# Mutating a nanobody against an acyl carrier protein

Our target is an acyl carrier protein from Actinomycetota.

Target sequence: MTTVAEPAQLHDLIADVLDLDPGTVTDADTPATLPAWTSLRHLQLVVTLEEVYAVSFAYEEVRDVPSIGFLRDLLRGKGAAV

Starting nanobody: QVQLVESGGGLVQAGGSLRLSCAASGLTISNFVNGWFRQAPGKEREFVAAISLKGNLFYADSVKGRFTISRDNSKNTQYLQMNSLKPEDTAVYYCAALRVTRGSASSIRDYWGQGTQVTVSS

Predicted structure:
């Protein structure tokens, strides 16, 4: 049986970092679709994800993030329950 | 009142070194992600280096191996050691104390210094 991860938890965290309303973020969103996703907010997002999910990123892994879905997959690959 | 004050900028020849300091008051830097950004004329502000709350170090590719970020919590001060400077490092350098969200809204805000000019001559 395939268990789908609860997307609202990750989405709510990302929305908070970007100063966006809850429920406005989807896995399909990108830096191009979310103007609030600036380089400053990107750094804040990366280090927030490290803290919340107890993972470590190399900058090269997260420098080019094509979508929130990509971030979810990266977190899953590091053992996060997302 | 929160204040971040950069110092240590100036004019230096290519190949030289500078050490930037960022002294904080009104906040405790160990509660923030500490970082440096820079902005050259006509360009967007770009990431240089950061220290996470866990102490993980992040560097832009353009400065990796040449710059070292550090902090001294007892002096509430972060530092950027810049070695092997190049003309393309010329910019205004800003220190930052960036908020971290821990699963709920935080009253802690992002804070920025006023910037310090670094000019690297050929």
């Amino acid at each position: 049986m395939t268990t789908v991860a609860e997307p609202a938890q990750l989405h709510d965290l990302i929305a908070d970092v970007l100063d966006l309303d809850p429920g406005t973020v989807t896995d399909a969103d990108t830096p191009a679709t979310l103007p609030a996703w600036t380089s400053l907010r990107h750094l804040q997002l990366v280090v927030t994800l490290e803290e919340v999910y107890a993972v470590s990123f190399a900058y090269e892994e997260v420098r080019d993030v094509p979508s929130i879905g990509f971030l979810r997959d990266l977190l899953r690959g590091k053992g996060a329950a997302v | 009142q929160v204040q971040l004050v950069e110092s240590g900028g100036g004019l230096v020849q290519a190949g030289g070194s500078l050490r930037l300091s960022c002294a904080a008051s009104g906040l405790t830097i160990s509660n923030f992600v500490n970082g440096w950004f820079r902005q050259a004329p006509g360009k967007e502000r770009e990431f240089v280096a950061a220290i996470s709350l866990k102490g993980n170090l992040f560097y832009a590719d353009s400065v990796k191996g040449r710059f070292t970020i550090s902090r001294d919590n007892s002096k509430n001060t972060q530092y950027l050691q810049m070695n092997s400077l190049k003309p393309e490092d010329t910019a205004v350098y800003y220190c930052a104390a960036l908020r971290v969200t821990r699963g709920s809204a935080s009253s802690i805000r992002d804070y920025w210094g006023q910037g310090t000019q670094v000019t690297v001559s050929s």

Every structure and every change in binding that follows is a computed prediction, and none has been measured.

## The CDR2 and CDR3 loops

We begin in the binder's CDR2, numbering each chain sequentially, and mutate phenylalanine 58 to tyrosine. Predicted binding is unchanged. Neither version can be placed reliably on the target, so we have no contacts to interpret, and we keep the starting design.

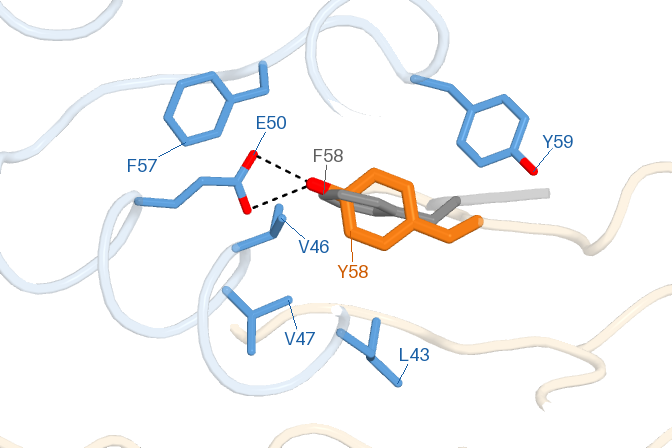
Phenylalanine 58 to tyrosine, with the old side chain in gray, the new one in orange, and target residues including Val46, Phe57 and Tyr59 in blue. Only one of the repeated predictions is pictured each time, with dashes for its possible hydrogen bonds; a bond that most other predictions lack is treated as absent in the text.

In the same loop, we take lysine 54 to histidine. This is computed to be neutral. Giving up a positive charge for a mostly uncharged ring leaves the nanobody's placement uncertain.

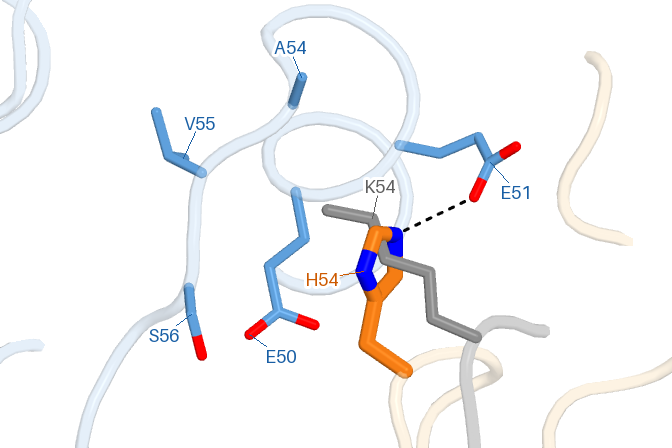
Lysine 54 to histidine, shown with target Glu50, Glu51 and Ser56.

Over in CDR3, a candidate changes leucine 98 to aspartate. It is predicted to bind more weakly than the start. A hydrophobic side chain has become a charged one, but without a dependable model of either complex, we cannot trace the loss to a contact.

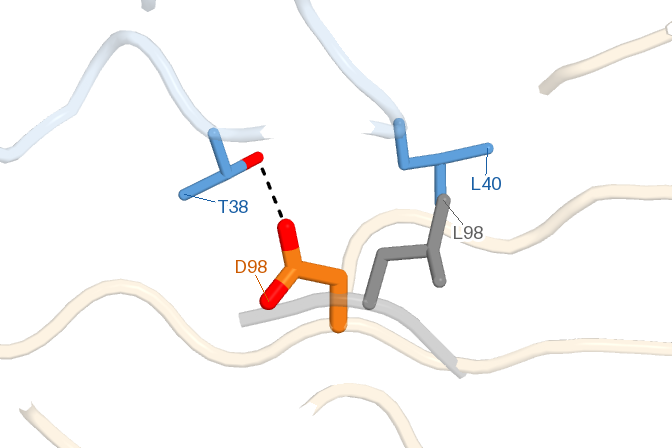
Leucine 98 to aspartate, with the old binder laid onto the new pose and target Thr38 and Leu40 drawn.

What about leucine 53 to methionine, back in CDR2? Predicted binding stays about the same. The leucine version has no settled position, while the methionine just grazes the target's Val47, apparently too lightly to matter.

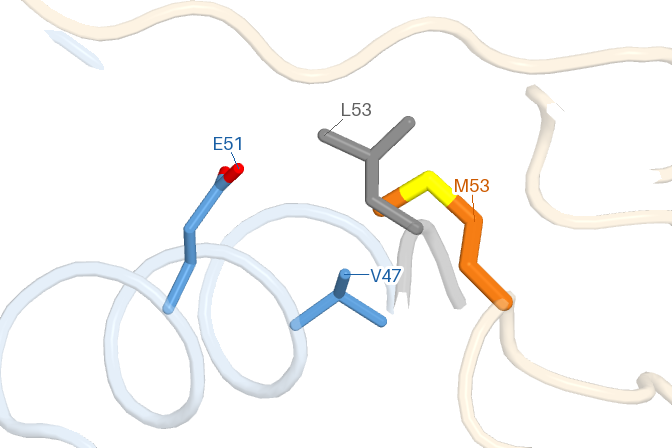
Leucine 53 to methionine, with target Val47 and Glu51.

Next comes serine 104 to glycine, in CDR3. This candidate is expected to bind about as well as the start, which remains the best design so far. Glycine allows a loop more freedom, but the complex is ill defined with either residue.

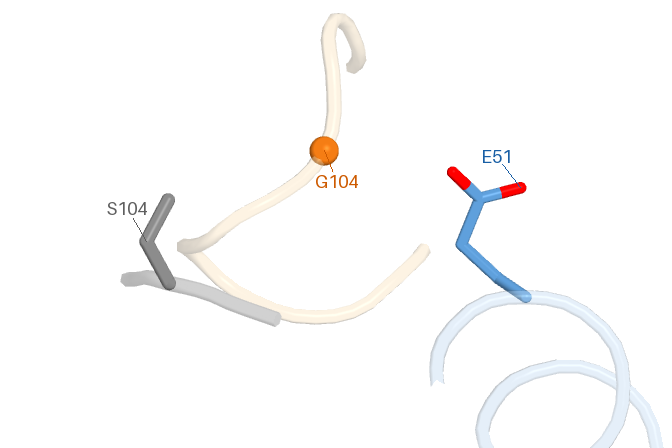
Serine 104 to glycine, with the old binder superimposed on the new pose and target Glu51 shown.

Further along CDR3, we mutate aspartate 110 to threonine. Predicted binding is improved. Where we had no trustworthy arrangement, we now see the binder's Thr110 hydrogen bonding to the target's Gln44. The target is acidic overall, so shedding a negative charge may help alongside that bond. We carry Thr110 forward.

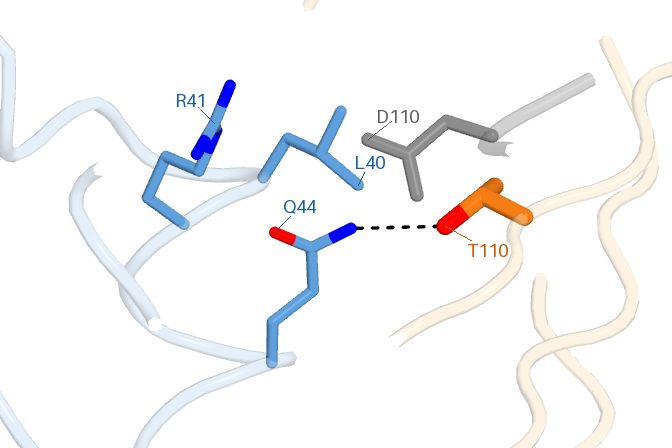
Aspartate 110 to threonine, with target Leu40, Arg41 and Gln44.

## CDR2 and the target surface from Leu43 to Val62

On that background, we change asparagine 56 to tyrosine. The mutation is computed to be unfavorable. The binder's Asn56 hydrogen bonds to the target's Ser56, and with tyrosine the whole placement becomes uncertain again. A bulky ring is probably a poor substitute for that small polar link.

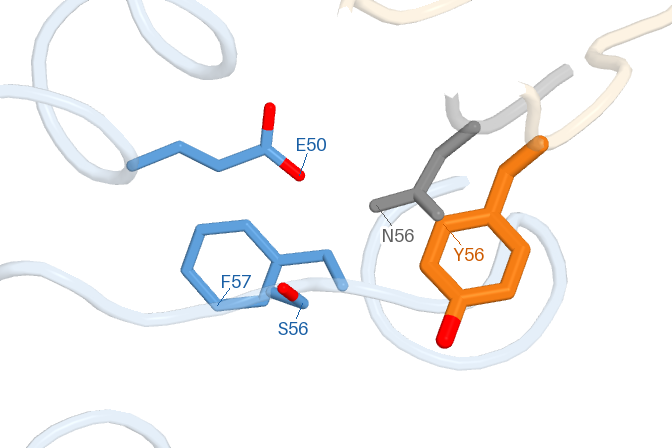
Asparagine 56 to tyrosine, with target Glu50, Ser56 and Phe57.

Now consider serine 52 to methionine. This candidate is predicted to bind far more tightly. The serine only brushes the target's Glu50, whereas the methionine rests against its Leu43. Other contacts shift too: binder Phe58 gains contact with target Ala58, binder Asn56 loses its bond to target Ser56, and binder Leu98 leaves target Gln44.

My reading is that a long, flexible, nonpolar side chain covers Leu43 in a way serine cannot, and that this outweighs the losses. The best design so far now carries Met52 and Thr110.

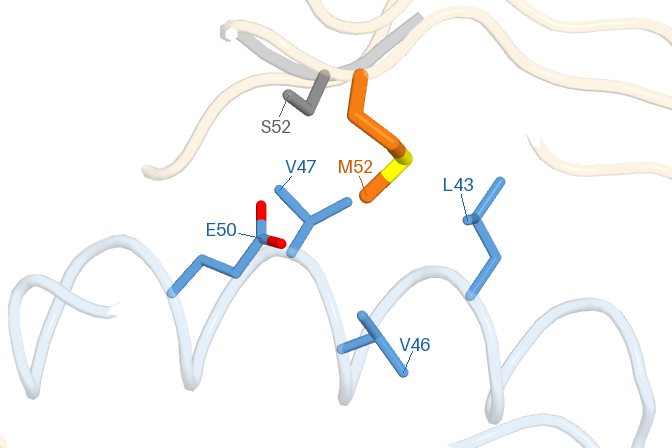
Serine 52 to methionine, with target Leu43, Val46, Val47 and Glu50.

From there, we take phenylalanine 58 to valine. Predicted binding is sharply reduced. The phenyl ring lies across the target's Val46, Phe57, Ala58, Tyr59 and Val62, and of these valine reaches only Tyr59. The salt bridge from binder Lys64 to target Glu60 also goes, although binder Leu98 regains target Gln44. Valine seems too small for this broad patch.

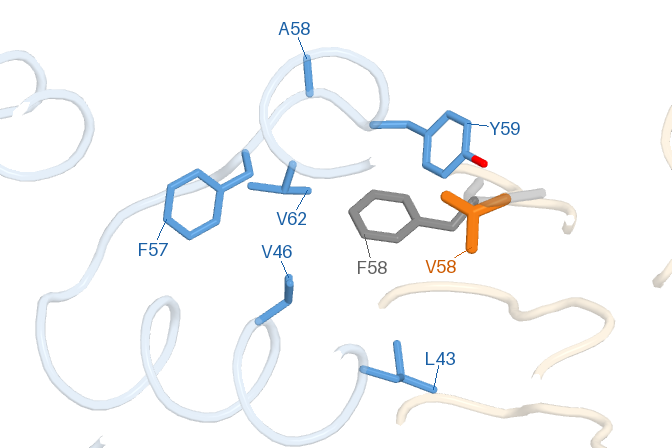
Phenylalanine 58 to valine, with target Val46, Phe57, Ala58, Tyr59 and Val62.

Suppose we instead mutate phenylalanine 58 to isoleucine. This is expected to be a weaker binder than the best design so far. Isoleucine likewise keeps only the target's Tyr59, and a new hydrogen bond to that residue from binder Asp61 does not make up the difference. Being hydrophobic is apparently not enough here.

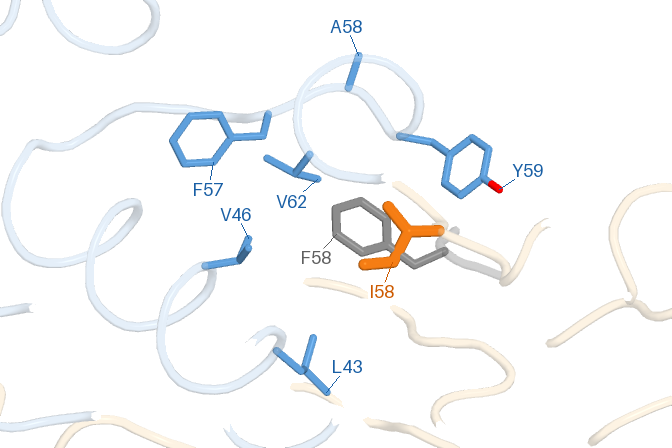
Phenylalanine 58 to isoleucine, with target residues including Val46, Tyr59 and Val62.

## CDR3 along the target's helix

We return to leucine 98 to aspartate, now with Met52 and Thr110 present. It is computed to be strongly unfavorable. This time we can see Leu98 lying against the target's Leu43, while the aspartate version has no reliable placement. Burying a carboxylate against a hydrocarbon is costly, which could explain why this mutation fares poorly on both backgrounds.

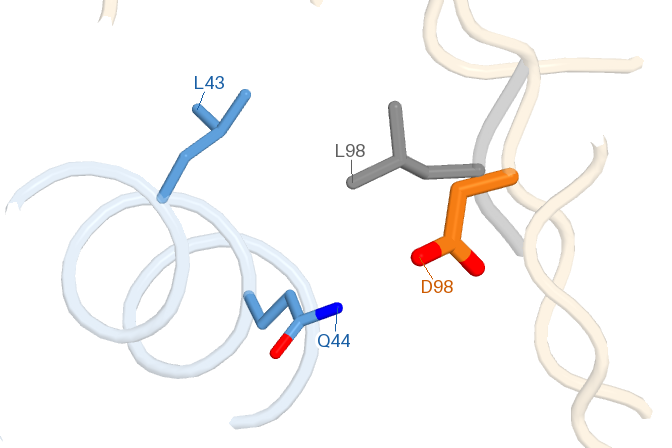
Leucine 98 to aspartate, with the variant laid onto the earlier design's pose beside target Leu43 and Gln44.

Another candidate changes glycine 103 to leucine. Predicted binding is essentially unchanged. Glycine skims the target's Val52, and leucine finds no consistent partner. Elsewhere, binder Leu53 meets target Glu51 and binder Leu98 meets target Gln44, with no net benefit, so extra contacts alone do not guarantee a gain. We keep the glycine.

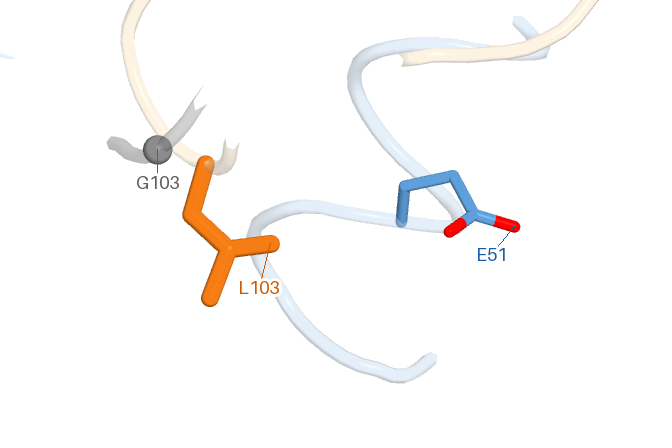
Glycine 103 to leucine, with target Glu51.

## CDR2 around the target's Phe57

Here we mutate the binder's phenylalanine 58 to histidine. The candidate is predicted to bind about as tightly as the best design so far. Of the phenyl ring's broad packing, histidine retains only target Tyr59, but it adds a hydrogen bond to the backbone of target Phe57.

Binder Asp61 also bonds to target Tyr59, as it does in the isoleucine candidate. What sets histidine apart from isoleucine is therefore more likely its flat ring or its own hydrogen bond. Phe58 stays.

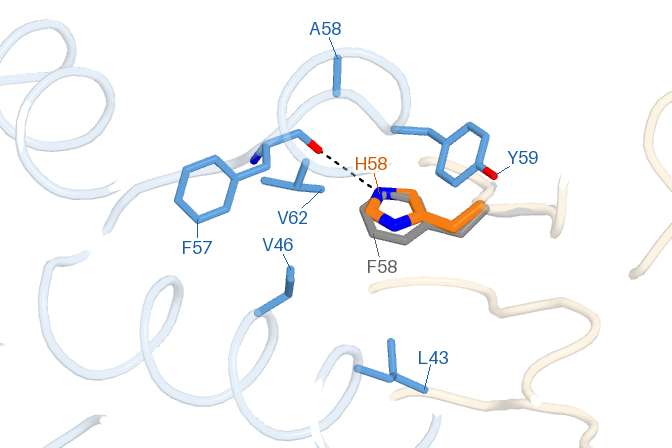
Phenylalanine 58 to histidine, with target residues including Phe57 and Tyr59.

We also revisit asparagine 56 to tyrosine, this time alongside Met52. Predicted binding is reduced. On this background, Asn56 hydrogen bonds to the backbone of the target's Phe57, while tyrosine simply leans on the target's Ser56. In both settings the asparagine supplies a hydrogen bond, which suggests that polar contact is worth more here than bulk.

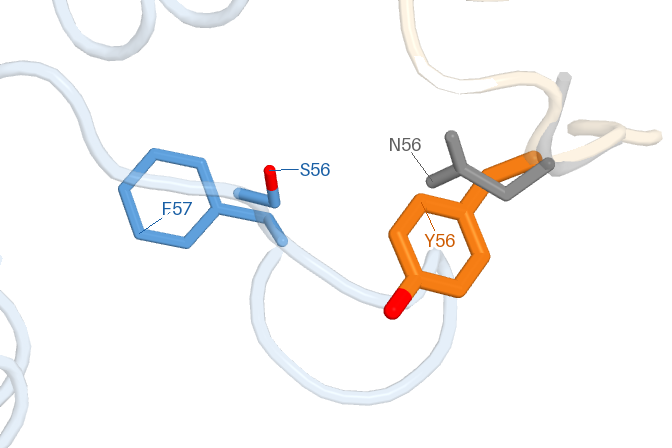
Asparagine 56 to tyrosine, with target Ser56 and Phe57.

What happens with phenylalanine 58 to tryptophan? The mutation is computed to be neutral. Tryptophan keeps the target's Val46, Phe57, Tyr59 and Val62 and trades Ala58 for Leu43, while binder Ala50 loses its own contact with Leu43. The larger ring seems to redistribute the packing without improving it, and we stay with phenylalanine.

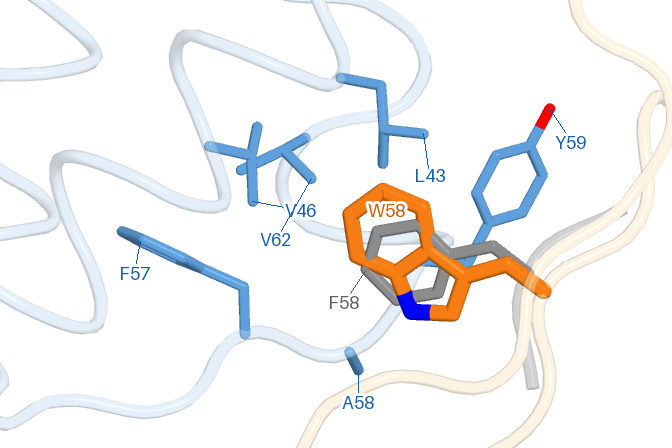
Phenylalanine 58 to tryptophan, with target Leu43, Val46, Phe57, Tyr59 and Val62.

Now we take methionine 52 to glutamate. This is expected to be a much weaker binder. Methionine sits against the target's Leu43, and with glutamate the complex is no longer well defined. The side chains are similar in length, so charge is the likely problem: glutamate would face a nonpolar patch, with the target's Glu50 nearby.

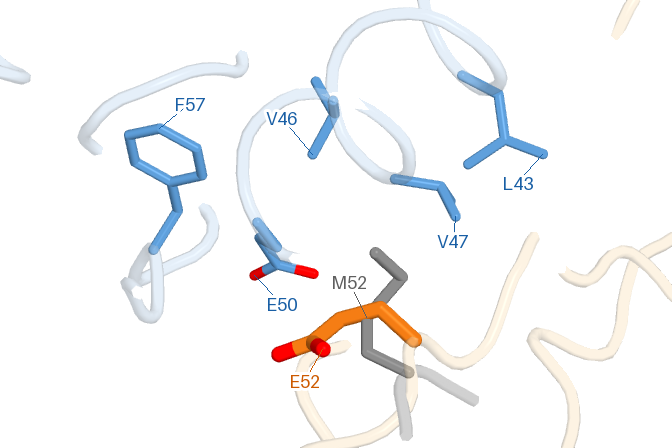
Methionine 52 to glutamate, with target Leu43, Val46, Val47 and Glu50.

## CDR1, CDR3 and the target's helices

In CDR1, a candidate changes valine 33 to isoleucine. It is predicted to bind far more weakly. Both side chains touch the target's Val47, so the contacts do not explain the drop. There may be no room for an extra carbon, but that is a guess.

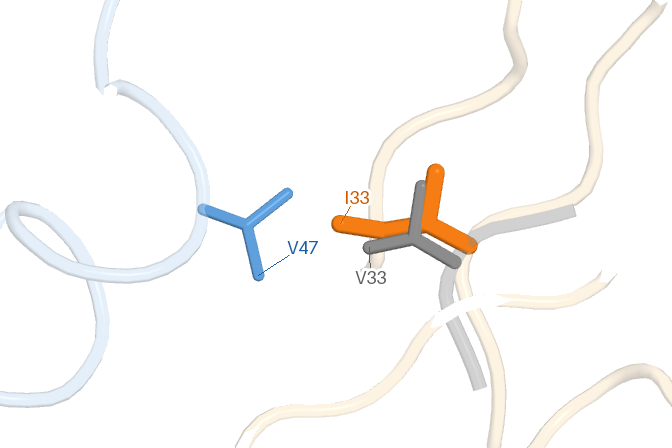
Valine 33 to isoleucine, with target Val47.

In CDR3, we mutate serine 106 to valine. This is computed to be favorable. Serine makes only glancing contact with the target's Leu13 and Asp16, whereas valine settles against Leu13. Binder Leu98 also gains target Gln44 and Val47, and binder Arg102 forms a hydrogen bond to the backbone of target Val52. A nonpolar foothold on Leu13 plausibly helps seat the whole loop. We keep Val106.

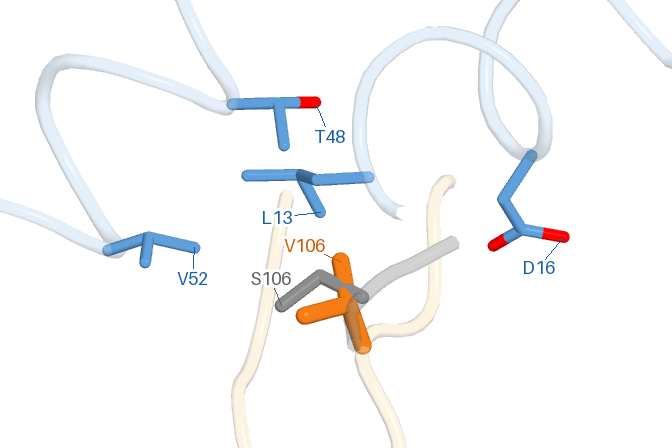
Serine 106 to valine, with target Leu13, Asp16, Thr48 and Val52.

## The interface as a whole

The best design overall combines aspartate 110 to threonine, serine 52 to methionine and serine 106 to valine. It is predicted to bind far more tightly than the start, and its interface is modelled with confidence.

Final nanobody: QVQLVESGGGLVQAGGSLRLSCAASGLTISNFVNGWFRQAPGKEREFVAAIMLKGNLFYADSVKGRFTISRDNSKNTQYLQMNSLKPEDTAVYYCAALRVTRGSAVSIRTYWGQGTQVTVSS

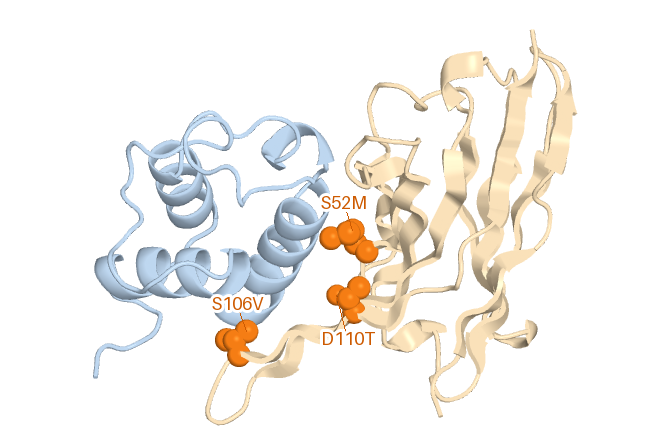
The final complex, with the target in pale blue, the binder in pale orange, and the changed side chains Met52, Val106 and Thr110 as orange spheres.

So what does this target want from a binder? The predictions favor nonpolar cover for the helix bearing its Leu40, Leu43 and Val47. The binder supplies that with Val33, Ala50, Met52, Leu98 and Val100 from its loops, and Phe37, Phe47 and Trp112 from its framework. Binder Val106 and Ile108 extend the cover to target Leu13 and Val17. At binder position 58, the predictions favor an aromatic ring, with phenylalanine, tryptophan and histidine about equal.

Around that core, they favor small, neutral hydrogen-bonding side chains: Thr110 for the target's Gln44, and Asn56 for the backbone of its Phe57. The model also has salt bridges from binder Asp61 and Lys64 to target Arg63 and Glu60, respectively, though no candidate tests them directly.

Finally, the predictions advise against a negative charge at binder positions 52, 98 and 110, valine or isoleucine at 58, tyrosine at 56, and even the small step from valine to isoleucine at 33.